# Reading a minibinder interface on a Gemella DUF302 protein

A lysine on one of the target's helices was the most distinctive residue of this site, meeting acidic binder residues with its charged tip and nonpolar ones along its side. The target was a DUF302 domain-containing protein from Gemella, and the binder was a 65-residue miniprotein.

Target sequence: MEKYLINDEFVNVKSRIEEYLEKNNIHQFLNINQGEYAKNVDLELEDIQYVIFGNPKVGTLLMQDDLYLSFNLPLKLLLIKREDKTEVLYEKPTSWLKEDHSDRIKEILPKMDNLYLDIIKHLEA

Starting binder sequence: NEPYVSMSKILEEMPDMVEGFLKRARELIEEYGYSKERARRSIVIDMLLYNATDEQLAEFEKQLN

Predicted complex (target, then binder):
């Protein structure tokens, strides 16, 4: 699990990720905020947000070659509010690699690693 | 291993997405010794990740050849 502490407030980091994805034509599928669900049942929890994104064309090619990648896909970032900063987490896609994976999986997963790094570098700039 | 680059930064610097993807493909060929076929395969994956249209994919293939 990759973890980055971003020196910016939660709401700002969330907006910057969403704007980055939109600017780069990367589809956003879902947003899930566990803190909002806690408020609905009158319990306290820090803001915890999933940002779920990707391209079905790429995900489908991966899952055709290994159906169990459906547990790991779609791509996602987890944002956790940490006072005036934001923790950003993701699972590195190349950590899913197996020796018997297809060449197609072996070619795609490193590119997905780079997509995550590009987002992180953007947030740290 | 293919050298990391900020694909979003390349795309931001170019007039359109196809030009950005072509710039990176040519860089892989000219500076990192990729064959044209290897560079094409690598960049088509990036194009799919960045939701390139079928028309953009076709134009990329045409201009790279």
């Amino acid at each position: 699990m990759e973890k980055y502490l971003i020196n910016d407030e939660f709401v700002n980091v969330k907006s910057r990720i969403e704007e980055y994805l939109e600017k780069n034509n990367i589809h956003q599928f879902l947003n899930i905020n566990q803190g909002e669900y806690a408020k609905n049942v009158d319990l306290e929890l820090e803001d915890i947000q999933y940002v779920i994104f990707g391209n079905p064309k790429v995900g489908t090619l991966l899952m055709q070659d290994d159906l169990y990648l459906s547990f790991n896909l779609p791509l996602k970032l987890l944002l956790i509010k940490r006072e005036d900063k934001t923790e950003v987490l993701y699972e590195k896609p190349t950590s899913w690699l197996k020796e018997d994976h297809s060449d197609r999986i072996k070619e795609i997963l490193p590119k997905m690693d780079n997509l995550y790094l590009d987002i992180i570098k953007h947030l740290e700039a | 291993n293919e050298p990391y680059v900020s694909m979003s930064k390349i795309l931001e610097e170019m007039p359109d997405m196809v030009e950005g993807f072509l710039k990176r493909a040519r860089e892989l060929i000219e500076e990192y010794g990729y064959s044209k076929e290897r560079a094409r395969r690598s960049i088509v994956i990036d194009m799919l990740l960045y939701n390139a249209t079928d028309e953009q994919l076709a134009e990329f293939e045409k201009q790279l050849n």

That lysine, K111, lay against the binder's third helix, while the binder's N-terminal loop and first helix gathered around target D118. All structures and binding outcomes here were computed, and none was checked by experiment. Each step made one mutation in the parent sequence, meaning the best design up to that point.

## Step 1: R41F

Our model estimated that R41F, in helix 3, diminished binding. The arginine had formed a salt bridge with target E107, whereas phenylalanine rested against target R104, E107 and I108. Binder R38 took over the salt bridge, but binder I45 lost contact with E107. This largely charged patch probably offered little reward for an aromatic ring, and R41 stayed.

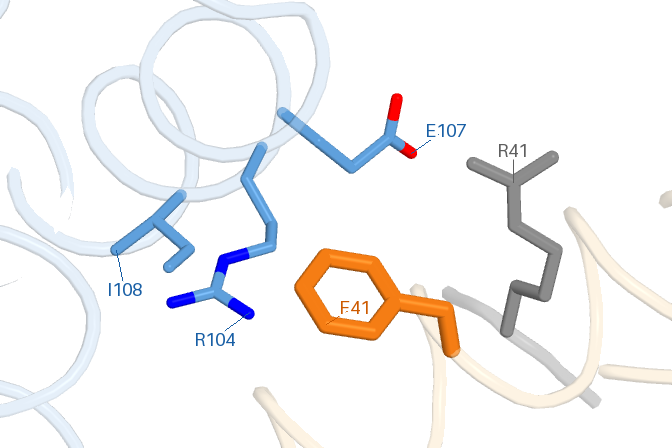
R41F beside target R104, E107 and I108, with the old side chain in gray, the new one in orange and target residues in blue. Each close-up shows one of several predicted models, with close polar atoms joined by dashes; the discussion ignores those that don't recur across predictions.

## Step 2: Y50Q

In the predictions, Y50Q, at the end of helix 3, appeared to compromise binding severely. The tyrosine had lain against target N24 and I26 and hydrogen-bonded to D118. With glutamine, the binder could not be placed reliably, suggesting that a flexible amide was no substitute for a broad ring. The mutation was discarded.

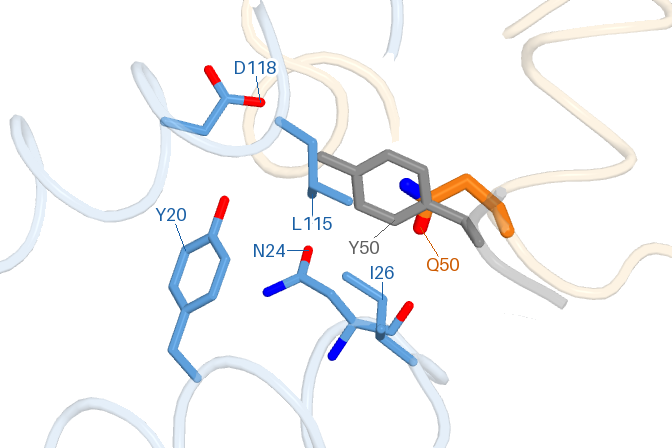
Y50Q with target Y20, N24, I26, L115 and D118.

## Step 3: L49K

Versus the parent sequence, L49K in helix 3 was predicted to bind far worse. The leucine had nestled among target V58, K111 and M112, and the mutant gave no trustworthy binding arrangement. Lysine would presumably have brought a positive charge into a greasy recess, right beside the target's own lysine. Leucine was retained.

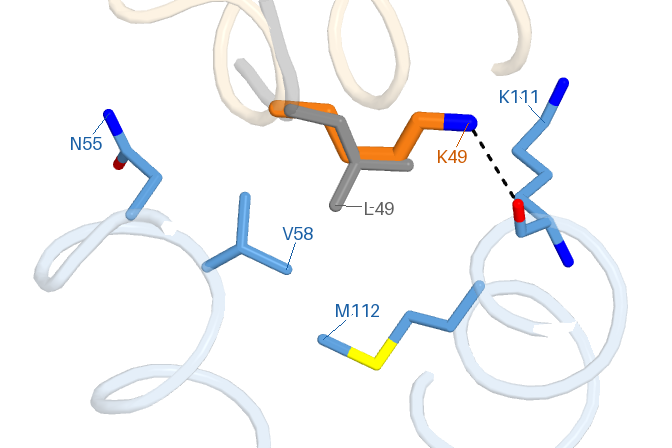
L49K with target N55, V58, K111 and M112.

## Step 4: E2I

The expected effect of E2I, in the N-terminal loop, was weaker binding. Glutamate had paired with target K111, while isoleucine found no lasting partner. A new backbone hydrogen bond between binder N51 and target N25 apparently did not repay the lost salt bridge, and the mutation was dropped.

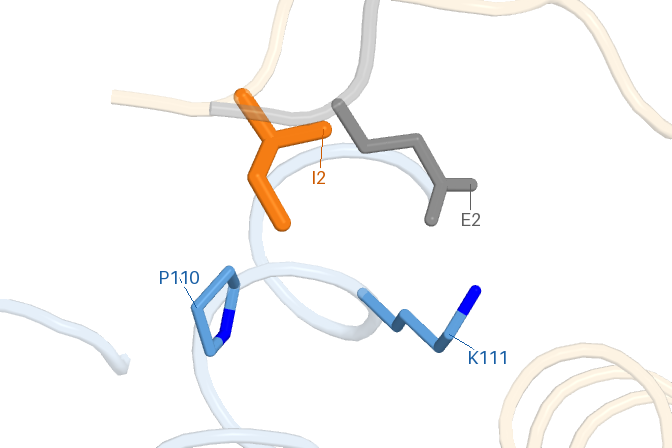
E2I with target P110 and K111.

## Step 5: E2H

Relative to the parent sequence, E2H made the modelled interaction much weaker. Like isoleucine, histidine gave up the salt bridge to target K111 and settled nowhere on the target, which pointed to a need for negative charge here. Binder S8 also lost a hydrogen bond to target D118, and binder E12 its packing against target K23, perhaps explaining the larger penalty. E2 remained.

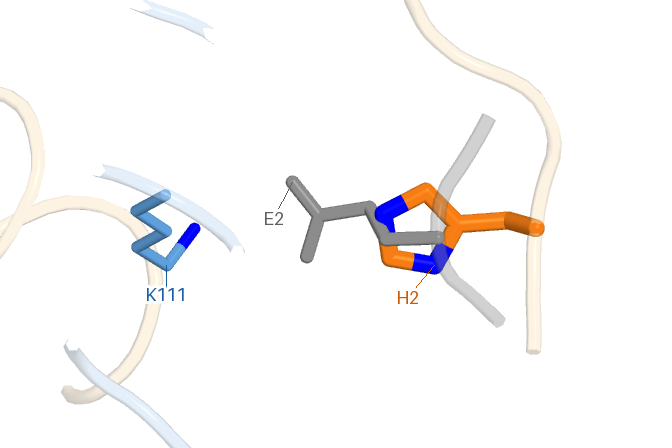
E2H with target K111.

## Step 6: D46W

Our model estimated that D46W, in helix 3, boosted binding. Aspartate had touched target K111 and formed a salt bridge with it; tryptophan lay across both K111 and N114. Binder Y4 gained contact with target D118, and backbone hydrogen bonds appeared from binder V5 to target N114 and from binder Y50 to target N25, although those at binder S8 and S42 disappeared.

Covering the lysine's hydrocarbon stem with an indole may have been worth more than the ion pair, especially with binder E2 still answering the charge. The D46W design became the parent sequence.

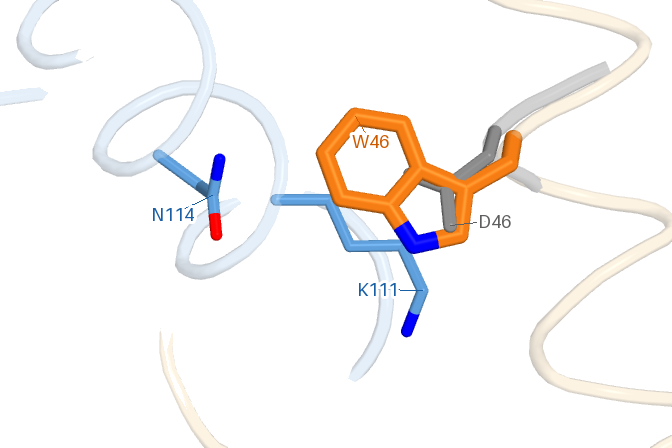
D46W with target K111 and N114.

## Step 7: L48V

As computed, L48V in helix 3 appeared to compromise binding. Valine preserved leucine's backbone hydrogen bond to target N55 and added contacts with K57 and V58, so the contacts did not explain the loss. One possibility was that a beta-branched residue suited the helix less well. L48 was kept.

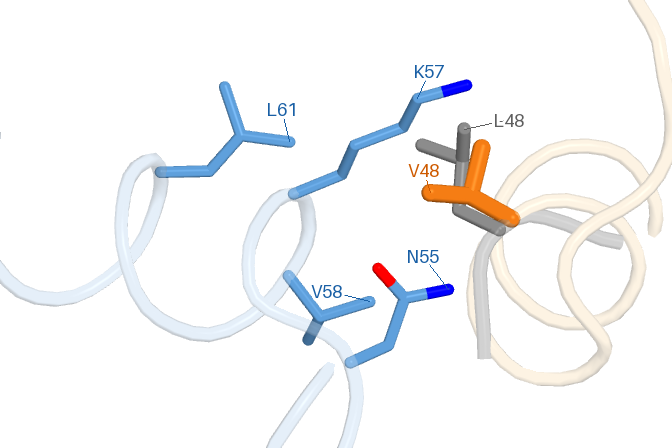
L48V with target N55, K57, V58 and L61.

## Step 8: V5T

Compared with the parent sequence, V5T in the N-terminal loop was predicted to bind worse. Both residues made the same backbone hydrogen bond to target N114, leaving no clear cause. Threonine's hydroxyl gained no partner on the target, and the mutation was set aside.

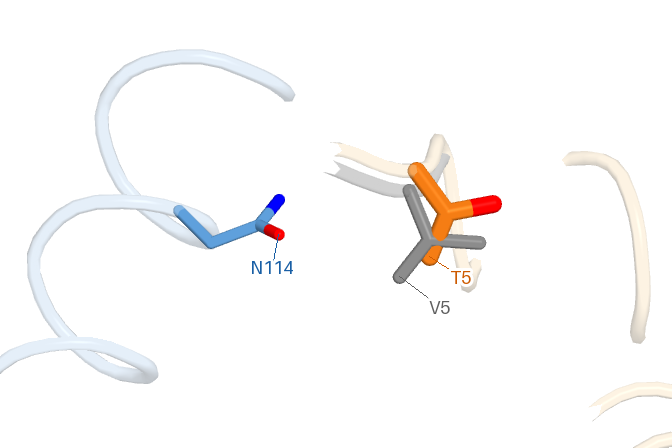
V5T with target N114.

## Step 9: S8T

The predicted effect of S8T, in helix 1, was weaker binding. Serine had sat against target Y20 and hydrogen-bonded to D118. Threonine kept both interactions, touched target N24 and added hydrogen bonds to Y20 and N24. The richer network did not account for the result, though the extra methyl may have fitted awkwardly. Serine stayed.

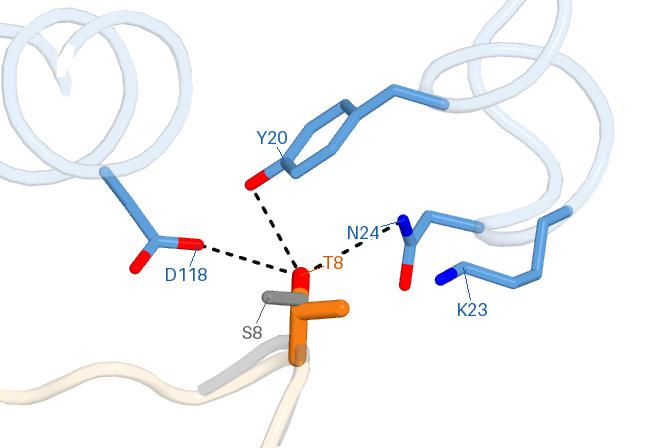
S8T with target Y20, K23, N24 and D118.

## Step 10: N51G

Relative to the parent sequence, N51G, in the loop after helix 3, left the modelled interaction about as strong. Asparagine had contacted target N25 and H27, with hydrogen bonds to H27 and N55 and a backbone one to N25. Glycine only grazed N25 and N55, while binder Y50 traded its backbone bond to N25 for a hydrogen bond to target Y20. The asparagine's polar contacts thus seemed to add little net benefit, but with nothing gained, the parent sequence stood.

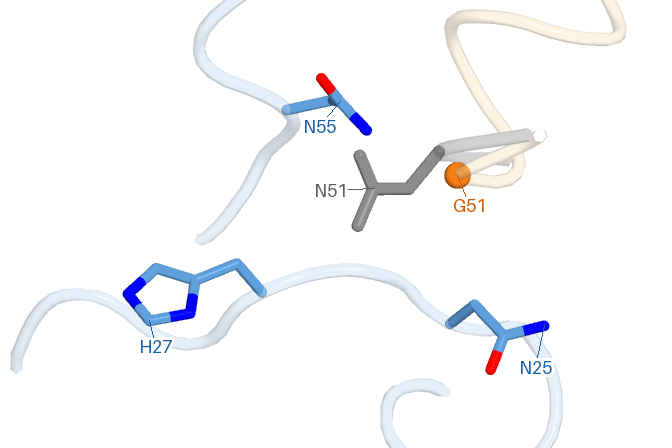
N51G with target N25, H27 and N55.

## Step 11: Y50A

Our model estimated that Y50A greatly diminished binding. In this parent sequence, tyrosine leaned on target N24 and made a backbone hydrogen bond to N25; alanine scarcely reached either. Binder E12 lost its salt bridge to target K23, and binder N51 its backbone bond to N25. New backbone bonds from binder M7 and S8 apparently could not offset the missing ring, and the mutation was rejected.

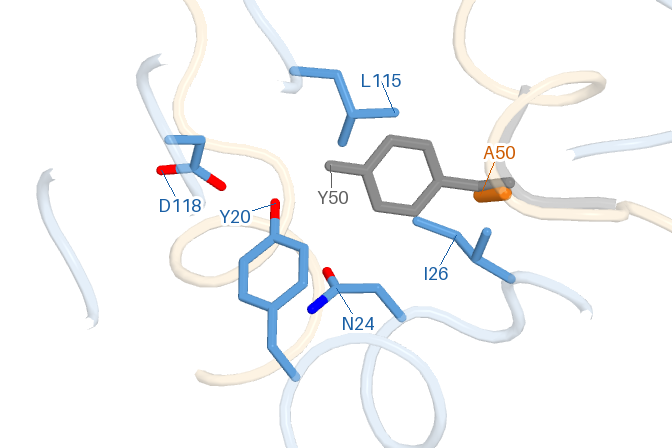
Y50A with target Y20, N24, I26, L115 and D118.

## Step 12: L49W

In the predictions, L49W appeared to weaken binding. Tryptophan kept leucine's contacts with target V58 and M112, left K111, and reached I26, L115 and N55, making a backbone hydrogen bond to the last. However, binder Y50 and N51 both lost their backbone bonds to target N25. The indole was probably bulky enough to unseat its neighbours, and L49 was retained.

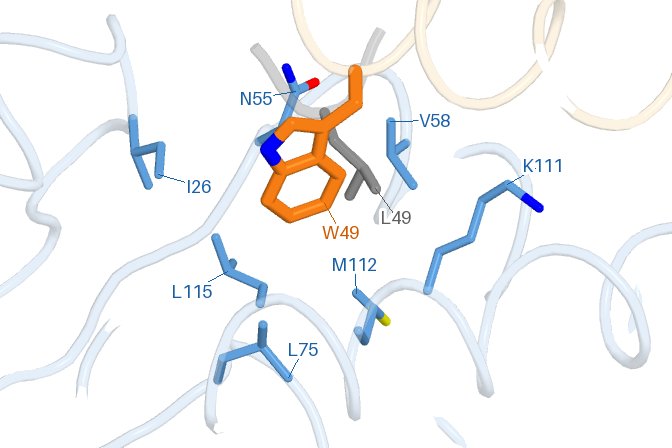
L49W with target I26, N55, V58, K111, M112 and L115.

## Step 13: Y50N

Versus the parent sequence, Y50N was predicted to bind far worse. Asparagine merely brushed target N24, N25 and I26, without tyrosine's packing or backbone hydrogen bond, and binder N51 again lost its backbone bond to N25. Gains at binder M7, S8 and L11 did not rescue it, so it was dropped. Together with glutamine and alanine, it suggested that this position depended on aromatic bulk.

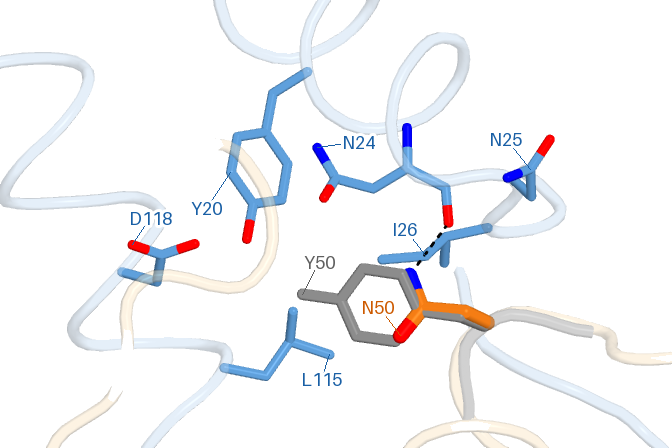
Y50N with target Y20, N24, N25, I26, L115 and D118.

## Step 14: Y4K

The expected effect of Y4K, in the N-terminal loop, was weaker binding. Tyrosine had stretched along target N114, L117, D118 and K121 and hydrogen-bonded to D118. Lysine made only glancing contact with N114 and L117 and formed no salt bridge with D118. This helical face seemed to prefer a flat ring, and target K121 may have repelled the new charge. Y4 stayed.

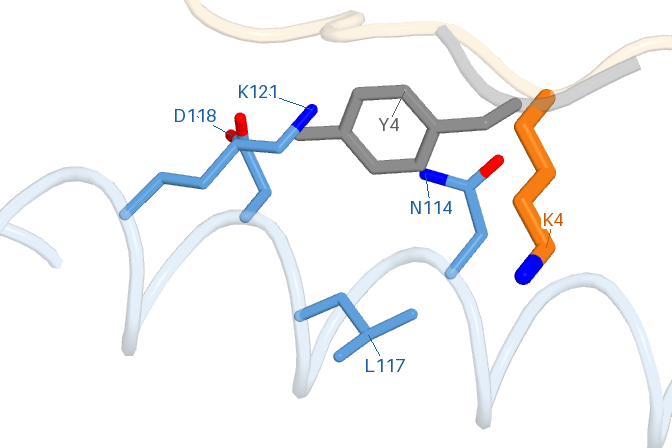
Y4K with target N114, L117, D118 and K121.

## Step 15: Y50F

Relative to the parent sequence, Y50F made the predicted interaction stronger. Phenylalanine kept the contact with target N24 and reached L115, though without tyrosine's backbone bond to N25. Binder S8 switched its hydrogen bond from target D118 to N24. Removing the hydroxyl plausibly let the ring settle against the nonpolar leucine, and Y50F joined D46W in the parent sequence.

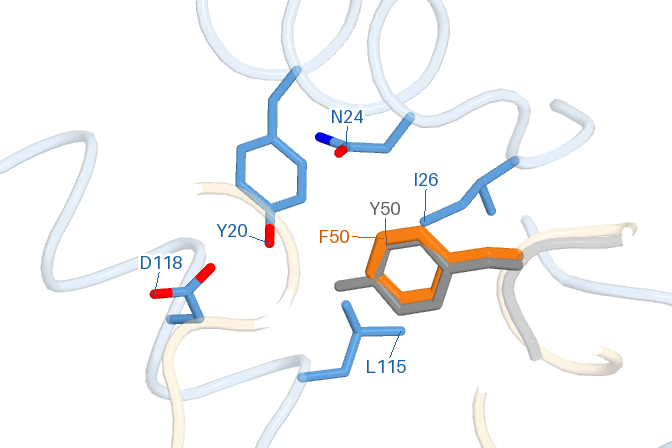
Y50F with target Y20, N24, I26, L115 and D118.

## Step 16: L49F

Our model estimated that L49F left binding essentially unchanged. Phenylalanine retained leucine's contacts with target V58, K111 and M112 and added I108. In exchange, binder F50 lost target L115, and binder N51 lost its packing and backbone bond with target N25. As with tryptophan, extra bulk seemed to disturb the neighbours, but here gains and losses roughly balanced. The mutation was not adopted.

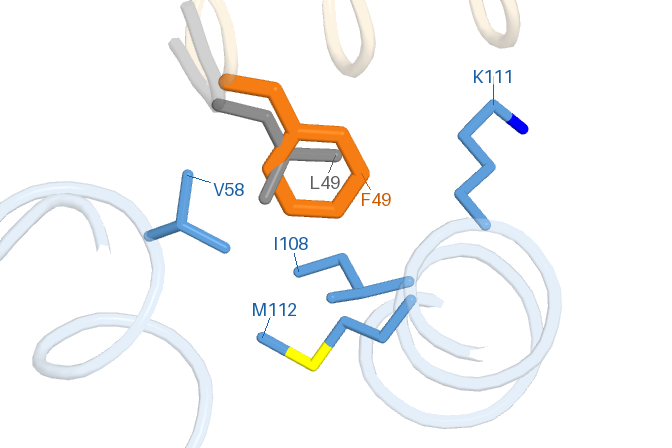
L49F with target V58, I108, K111 and M112.

## The resulting design

The best design carried D46W and Y50F. It was predicted to bind far better than the starting sequence, with a confidently modelled interface.

Final binder sequence: NEPYVSMSKILEEMPDMVEGFLKRARELIEEYGYSKERARRSIVIWMLLFNATDEQLAEFEKQLN

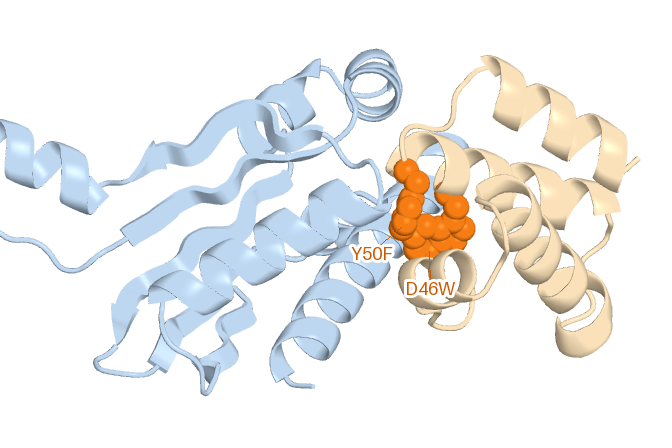
The whole final complex, with the target in pale blue, the binder in pale orange and the side chains introduced by D46W and Y50F as orange spheres.

## What this target wanted from a binder

The predictions favored a nonpolar face on binder helix 3: tryptophan at 46 over target K111 and N114, leucine or phenylalanine at 49 against target V58 and M112, and an aromatic ring at 50, preferably phenylalanine, beside target N24 and L115. Binder I45 completed this face but was never varied.

Around that core, they favored binder glutamate at 2 for target K111, tyrosine at 4 along the helix bearing target D118, and arginine at 41 for target E107. Binder V5, S8 and L48 each fared better than a close chemical relative, while the side chain at 51 looked dispensable.

The changes to avoid, by these predictions, were small or polar nonaromatic residues at 50, a positive charge or a ring as large as tryptophan's at 49, and loss of the acid at 2 or the ring at 4. Extra contacts alone were a poor guide, particularly when they came at a neighbouring residue's expense.